# Side-chain changes in a minibinder against a phasin domain-containing protein

The starting design is a 94-residue minibinder that lays two helices along a largely helical target, a phasin domain-containing protein from Ectothiorhodospiraceae.

Target sequence: MYNDIFVSAQEQFDKLAAPARKFNNVTLDHMAKLVDYQISMFRSYSEVAIEQMRAMQTVSDSQSLQAYVSAQSEAAKSLSEKVAKDTTELVELQRGYAEEVQKLGEESVATVSNLDAAKKSAARKSA

Starting design: SIEMIKGALDLMSDALDSWFDLFDEMSDKTVDFLKKNKKDYDDGDIDSDEHDERENGHISYVVGNLGMKSLEVFATIMVALTIIQTGVQIAANN

Computed backbone of the complex, before any changes:
């Protein structure tokens, strides 16, 4: 008698725990993507900064000074475009995660509904 | 938090605008400097050694200002992107 109740409780626990494990895994994957994003951004912006420091070393006369000043306008435009692109990528990562969480929420509602229906069916047969 | 994200976007915009503004200032000052330095040399007010020393001083001034500004802008953008990432994560937890 209590073995059937214990087995049913174990099944209910496993079905409720599975959505929690899926949510944790989706969140951990998203955290890994955010870490990869931040490392990539630190690397790429550091490379821009180093390039700027190298450009400073090329200036030795009025001709190279004028070239340096002109290049700064293009560098600022390029950086502005890079920031816009990189910010858009971060927003897309957030949207992807939000969509995965919403999908898991829908699956969790379906799982609870199926479990409730199975529980009611089992109760009728036992009775 | 949306306020954190908006603040970080403003920081990045202000930093980039500051770089463009400094570029315009340094460009104008360089044109004015080159004209005056050449005129002073041509008029005999300075010799070639002083002309070159003044030019090197102006180079250091412009490169120092634009170089430091570009590094400041870069650092600001990195901080702002980190703030945006944090704000996104906080919003996702709600």
């Amino acid at each position: 008698m209590y073995n059937d109740i214990f087995v049913s409780a174990q099944e209910q626990f496993d079905k409720l725990a599975a959505p929690a494990r899926k949510f944790n895994n989706v969140t951990l994957d998203h955290m890994a993507k955010l870490v990869d994003y931040q490392i990539s951004m630190f690397r790429s912006y550091s490379e821009v900064a180093i390039e700027q420091m190298r450009a400073m070393q090329t200036v030795s006369d009025s001709q190279s000074l004028q070239a340096y000043v002109s290049a700064q306008s293009e560098a600022a435009k390029s950086l502005s475009e890079k920031v816009a692109k990189d910010t858009t990528e971060l927003v897309e990562l957030q949207r992807g995660y939000a969509e995965e969480v919403q999908k898991l929420g829908e699956e969790s509602v379906a799982t609870v509904s199926n479990l409730d229906a199975a529980k009611k069916s089992a109760a009728r047969k036992s009775a | 938090s949306i306020e954190m994200i908006k603040g970080a976007l403003d920081l990045m915009s202000d930093a980039l605008d500051s770089w463009f503004d400094l570029f315009d200032e340094m460009s104008d000052k360089t044109v004015d400097f080159l004209k005056k330095n050449k005129k002073d040399y041509d008029d005999g007010d300075i010799d070639s050694d002083e002309h070159d020393e003044r030019e090197n001083g102006h180079i250091s001034y412009v490169v120092g200002n634009l170089g430091m500004k570009s590094l400041e802008v870069f650092a600001t953008i990195m901080v702002a992107l980190t703030i945006i990432q944090t704000g996104v994560q906080i919003a996702a937890n709600n």

On the binder's first helix, M12, L16, W19, F20 and F23 cover the target from V69 to V83. The second helix reaches further, from binder E55 and I59 beside the target's V59–D61 loop, past target Y68 and Y45, to target L90, Q94 and Y97.

All structures are predicted, and every binding outcome is computed from them rather than measured. Each mutant is made from, and compared with, the best design so far, called the baseline.

## 1. M12L, S70H and Q85D

For M12L with S70H and Q85D, predicted binding is lower. In the baseline, binder M12 touches target V83, binder S70 meets target Q52, and binder Q85 hydrogen-bonds to the backbone of target L34. Aspartate may be poorly suited beside target L34 and L90, but the mutant has no reliable pose and the changes cannot be separated.

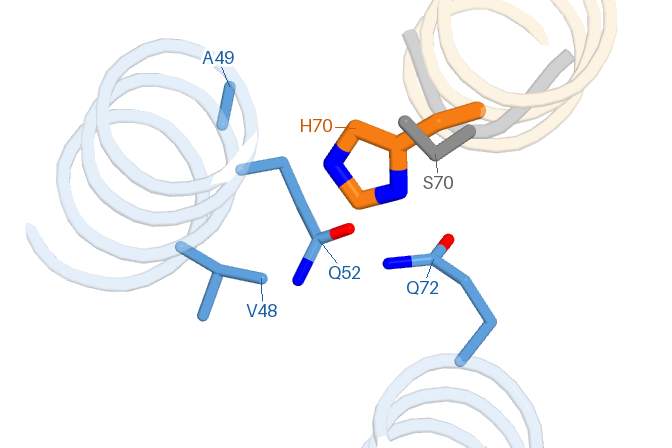
S70H is overlaid on the baseline pose near target V48, A49, Q52 and Q72, with the old side chain gray, the new one orange and target residues blue. The close-ups each come from a single predicted structure, whose polar contacts are dashed; the text counts only contacts that most of the models share.

## 2. L16E, E55L and I77Q

Together, L16E, E55L and I77Q weaken predicted affinity. Binder L16 and I77 originally share target L79, while binder E55 hydrogen-bonds to target S62. The mutant cannot be placed with confidence, plausibly because two polar side chains now face a hydrophobic patch.

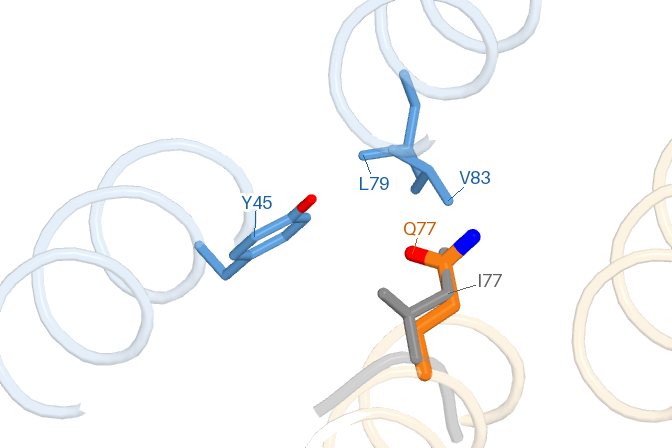
I77Q is overlaid on the baseline pose beside target Y45, L79 and V83.

## 3. E55Y, I59Q and V73Y

The E55Y, I59Q and V73Y mutant's predicted affinity decreases. In the baseline, binder I59 sits against target V59, D61 and L65, binder E55 engages target S62, and binder V73 grazes target L79. Added bulk or polarity near the loop could be responsible, although the new contacts are uncertain.

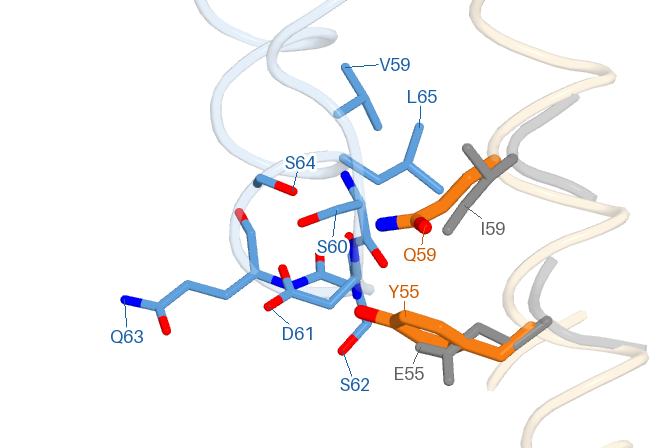
E55Y and I59Q are overlaid on the baseline pose along target V59 through L65.

## 4. E55F

The computed effect of E55F is unfavorable for binding. Phenylalanine cannot reproduce the glutamate's hydrogen bonds to the side chain and backbone of target S62, and no dependable pose emerges. A rigid aromatic ring may fit this polar site poorly.

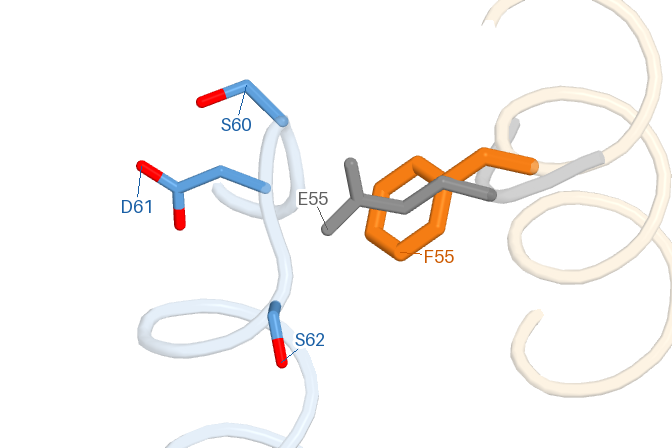
E55F is shown with target S60, D61 and S62.

## 5. L16G, S27F and E55Y

The L16G, S27F and E55Y mutant is expected to lose affinity. Glycine removes the side chain resting on target L79 and S80 and generally destabilizes helices. Rings also replace binder S27, which skims target V69, and binder E55, beside target S62. With the pose unresolved, any of these could contribute.

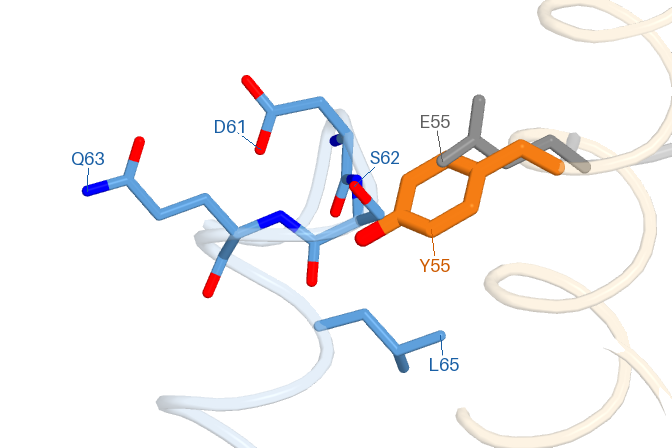
E55Y is overlaid on the baseline pose near target D61, S62, Q63 and L65.

## 6. I59Y

For I59Y, modelled binding is lower. The isoleucine nestles among target V59, D61 and L65, whereas the tyrosine mutant finds no convincing placement. The space beside the loop may be too small for the ring.

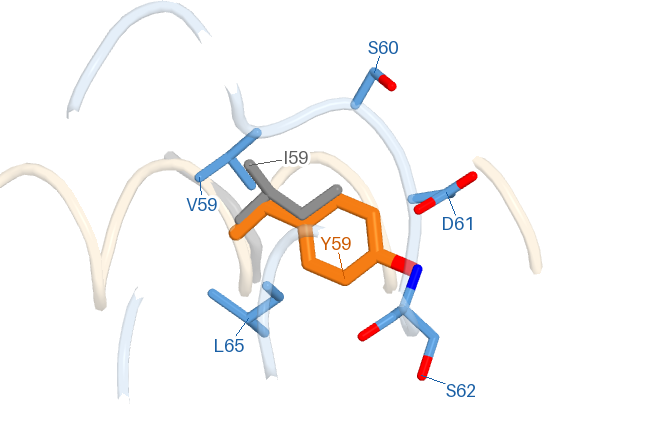
I59Y is shown with target V59, S60, D61, S62 and L65.

## 7. L81F

L81F leaves predicted affinity about as it is. Phenylalanine retains the leucine's contact with target Y45 and reaches target D86 and T87. Elsewhere, binder F20 loses target K77 and binder S70 loses target Q52, perhaps offsetting the added surface. The change is not kept.

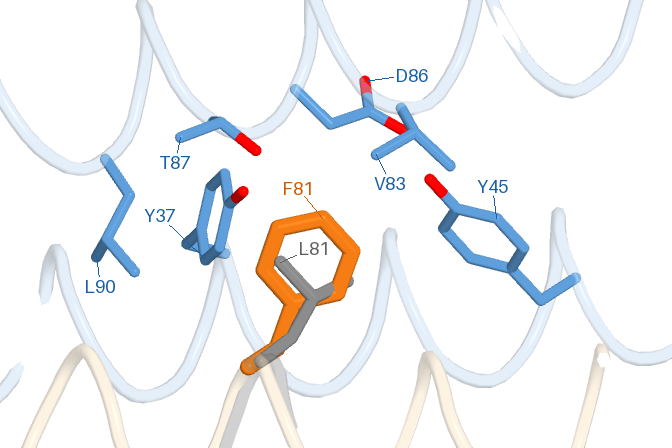
L81F is shown among target Y37, Y45, V83, D86, T87 and L90.

## 8. V62M, L66Q and L81A

The V62M, L66Q and L81A mutant's computed affinity decreases. Binder V62 originally touches target L65, binder L66 lies on target Y68 and Q72, and binder L81 meets target Y45. Loss of hydrophobic cover over the tyrosines is a plausible cause, though no trustworthy pose confirms it.

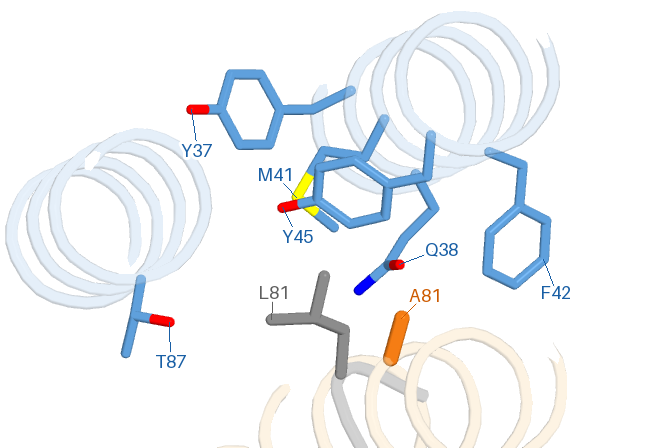
L81A is shown with target Y37, Q38, M41, F42, Y45 and T87.

## 9. F23I

The predicted effect of F23I is strongly favorable for binding. Phenylalanine contacts target V69 and S73, whereas isoleucine contacts target Q72 and S73. Binder L34 gains target S62, while binder F20 loses target K77 and binder E55 loses its bond to the target S62 side chain. The smaller, branched residue may let the helices seat better, although the contacts alone do not explain so large a gain. This mutant becomes the baseline.

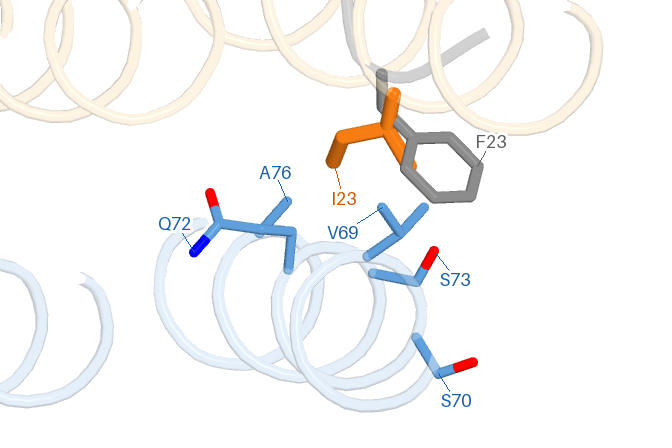
F23I is shown against target V69, S70, Q72, S73 and A76.

## 10. T30L

The T30L mutant is expected to keep roughly the baseline's affinity. Leucine preserves the threonine's contact with target L65 and adds target Q66. At target S62, binder E55 regains a hydrogen bond as binder L34 loses contact, suggesting an even exchange. The baseline retains threonine.

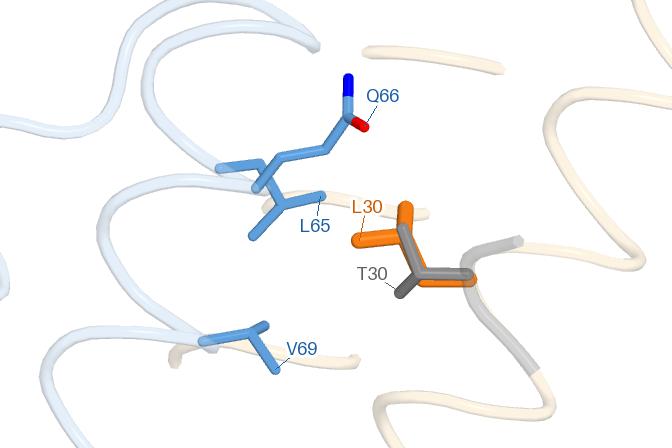
T30L is shown with target L65, Q66 and V69.

## 11. I23V, I59V and V63M

For I23V with I59V and V63M, predicted binding is much lower. Binder positions 23 and 63 keep their partners, but the shortened residue 59 loses target D61. Binder W19 also loses its hydrogen bond to target Q72, and binder T30 and S70 lose their packing, despite gains at binder F20 and E55. Shortening two side chains while lengthening another may shift how the helices sit; no single change can be blamed.

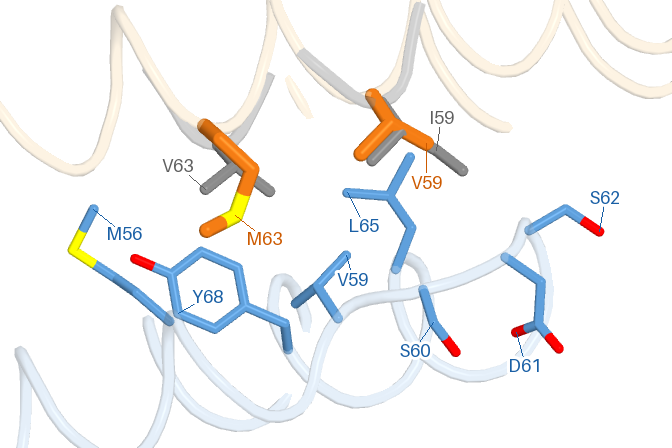
V63M and I59V are shown with target M56, V59 through S62, L65 and Y68.

## 12. L66H

L66H sharply weakens predicted affinity. Leucine lies against target Y68 and Q72; histidine hydrogen-bonds to both but gives up the packing against the tyrosine. Binder W19 meanwhile loses its bond to target Q72 and its contacts with target Q52 and A75. The new polar bonds appear to be poor compensation for lost hydrophobic packing and a disturbed neighbor.

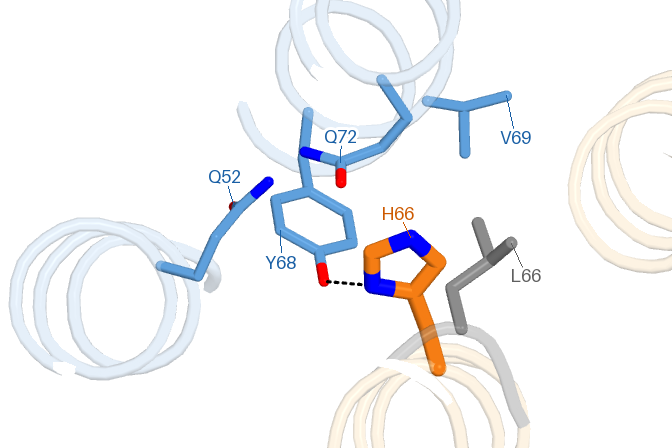
L66H is shown among target Q52, Y68, V69 and Q72.

## 13. H58F, G67A and V88L

The H58F, G67A and V88L mutant's modelled affinity is essentially maintained. Binder F58 and A67 firm up marginal contacts with target L65 and M56, respectively, and binder L88 adds target L90 and V91, while binder S70 loses target Q52. The extra nonpolar contact brings no evident benefit, and the baseline stands.

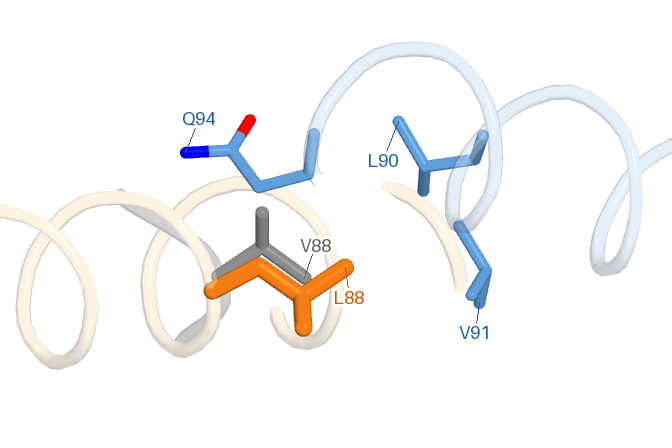
V88L is shown with target L90, V91 and Q94.

## 14. E55L, F74I and V88L

The combined effect of E55L, F74I and V88L is favorable for predicted binding. Binder residue 55 trades its backbone hydrogen bond partner, target S62, for packing against target D61, and binder I59 gains target S60. Binder residue 74 keeps target V48 and A49 but exchanges target Q52 and L79 for Y45. Binder L88 extends from target Q94 to L90 and V91.

V88L also occurs in the neutral mutant 13, which hints that the other changes matter, but none is isolated. All three pass into the new baseline.

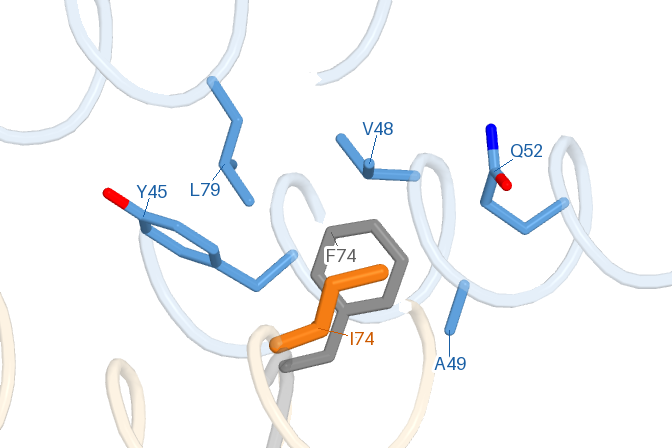
F74I is shown with target Y45, V48, A49, Q52 and L79.

## 15. L34N

The L34N mutant is predicted to hold about the baseline's affinity. The binder's leucine rests on target S62 and Q66, whereas asparagine hydrogen-bonds to that serine. This polar patch seems to accept either interaction. The change is not adopted.

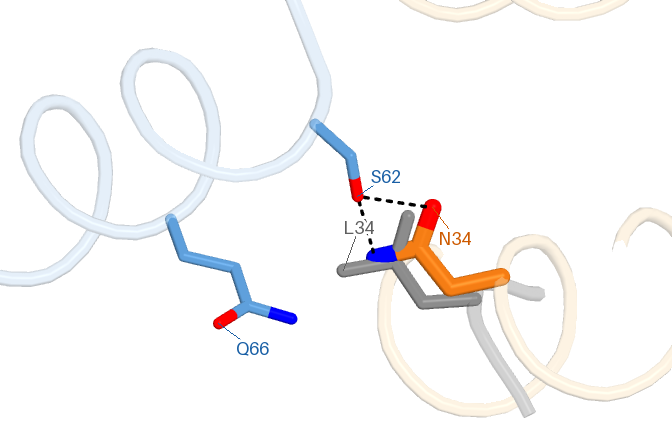
Binder L34N is shown beside target S62 and Q66.

## 16. L88D

For L88D, computed binding is steady. Aspartate gives up target L90 and V91 but hydrogen-bonds to target Q94. Bonds also appear from binder T82 to target Q38 and from binder Q85 to the backbone of target L34, possibly compensating for the lost packing. Leucine stays in the baseline.

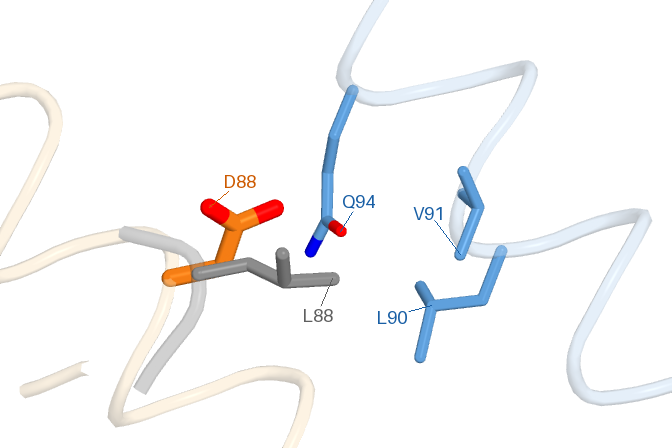
L88D is shown with target L90, V91 and Q94.

## 17. W19Y, S27E and T30V

W19Y, S27E and T30V together leave predicted affinity much as it is. Tyrosine keeps the tryptophan's hydrogen bond to target Q72 and contact with A76, but loses target Q52, A75 and L79. Binder E27 meets target V69 and bonds to target S73, while binder V30 stays on target L65. These contacts, with new ones from binder M78 and L81 to target M41, may offset the smaller ring. None of the changes is retained.

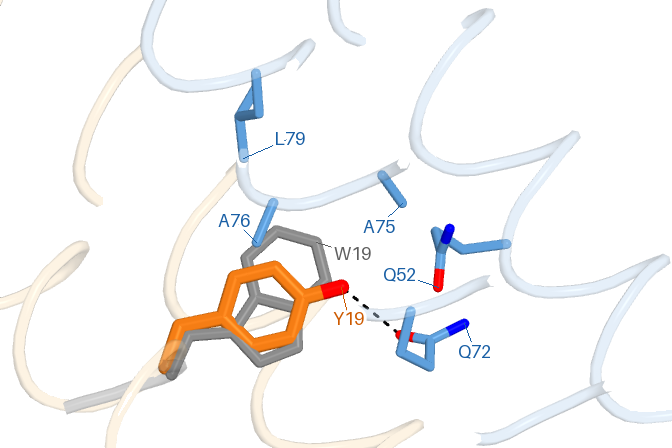
W19Y is shown among target Q52, Q72, A75, A76 and L79.

## 18. V31D, E72K and I84L

The V31D, E72K and I84L mutant's predicted affinity is broadly maintained. Binder D31 only brushes target Q66, and binder residue 72 has no stable partner with either charge, so both probably lie outside the main interface. Binder L84 adds target T87 to its contact with L90, and binder Q89 bonds to target Q94. The baseline is unchanged.

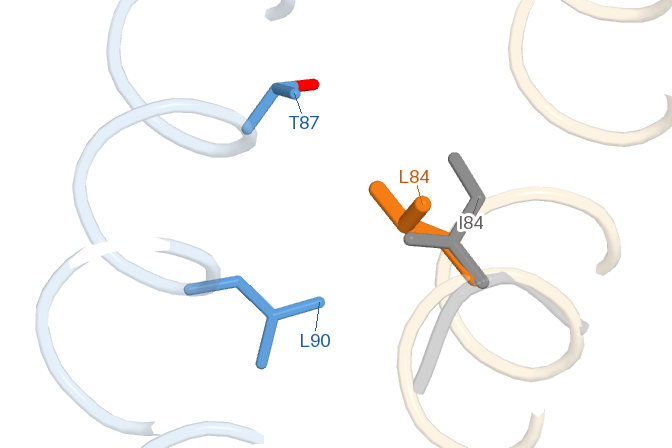
I84L is shown with target T87 and L90.

## 19. I84L

The computed effect of I84L alone is neutral for binding. The added contact with target T87 and the bond from binder Q89 to target Q94 both recur, so neither needs the charged changes of mutant 18. The site appears to accept either isomer, and isoleucine stays.

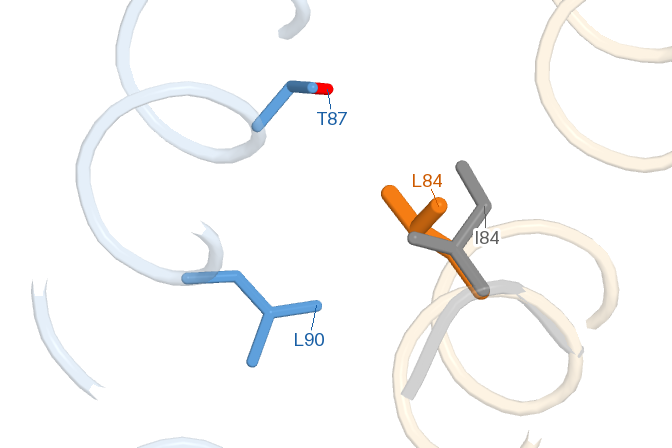
The single change I84L is shown beside target T87 and L90.

## The best design and what the target favors

Mutant 14 is the overall best, carrying F23I, E55L, F74I and V88L. Its interface is modelled with confidence, and its predicted binding is far better than that of the starting design.

Final design: SIEMIKGALDLMSDALDSWFDLIDEMSDKTVDFLKKNKKDYDDGDIDSDEHDERLNGHISYVVGNLGMKSLEVIATIMVALTIIQTGLQIAANN

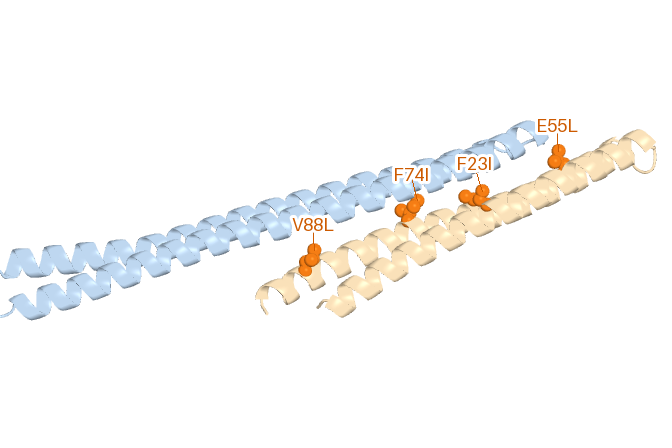
The final complex is shown with the target pale blue, the binder pale orange and the side chains changed by F23I, E55L, F74I and V88L as orange spheres.

The predictions favor a long hydrophobic face with closely fitted side chains. Binder M12, L16, W19, F20 and I77 cover the target's A75–V83 stretch, with a hydrogen-bonding aromatic at binder position 19 reaching target Q72. Binder I59, V62, V63 and L66 cover the loop and target L65 and Y68, while binder I74, I77, M78 and L81 surround target Y45.

Single changes give the clearest predicted preferences on the binder: isoleucine over phenylalanine at 23, isoleucine over tyrosine at 59, and leucine over histidine at 66. Leucine at 55, isoleucine at 74 and leucine at 88 are favored as a set. Positions 30, 34 and 88 accept polar or nonpolar residues, and 81 and 84 tolerate the hydrophobic alternatives tried.

The predictions disfavor aromatic rings at binder positions 55 and 59, at least in the starting design, and polar residues at 66. Combined changes also suggest, less firmly, avoiding the loss of hydrophobic side chains at 16 and 77. Extra contacts alone often leave predicted affinity unchanged; the favored designs place medium-sized, branched aliphatic side chains against the target's helices and loop.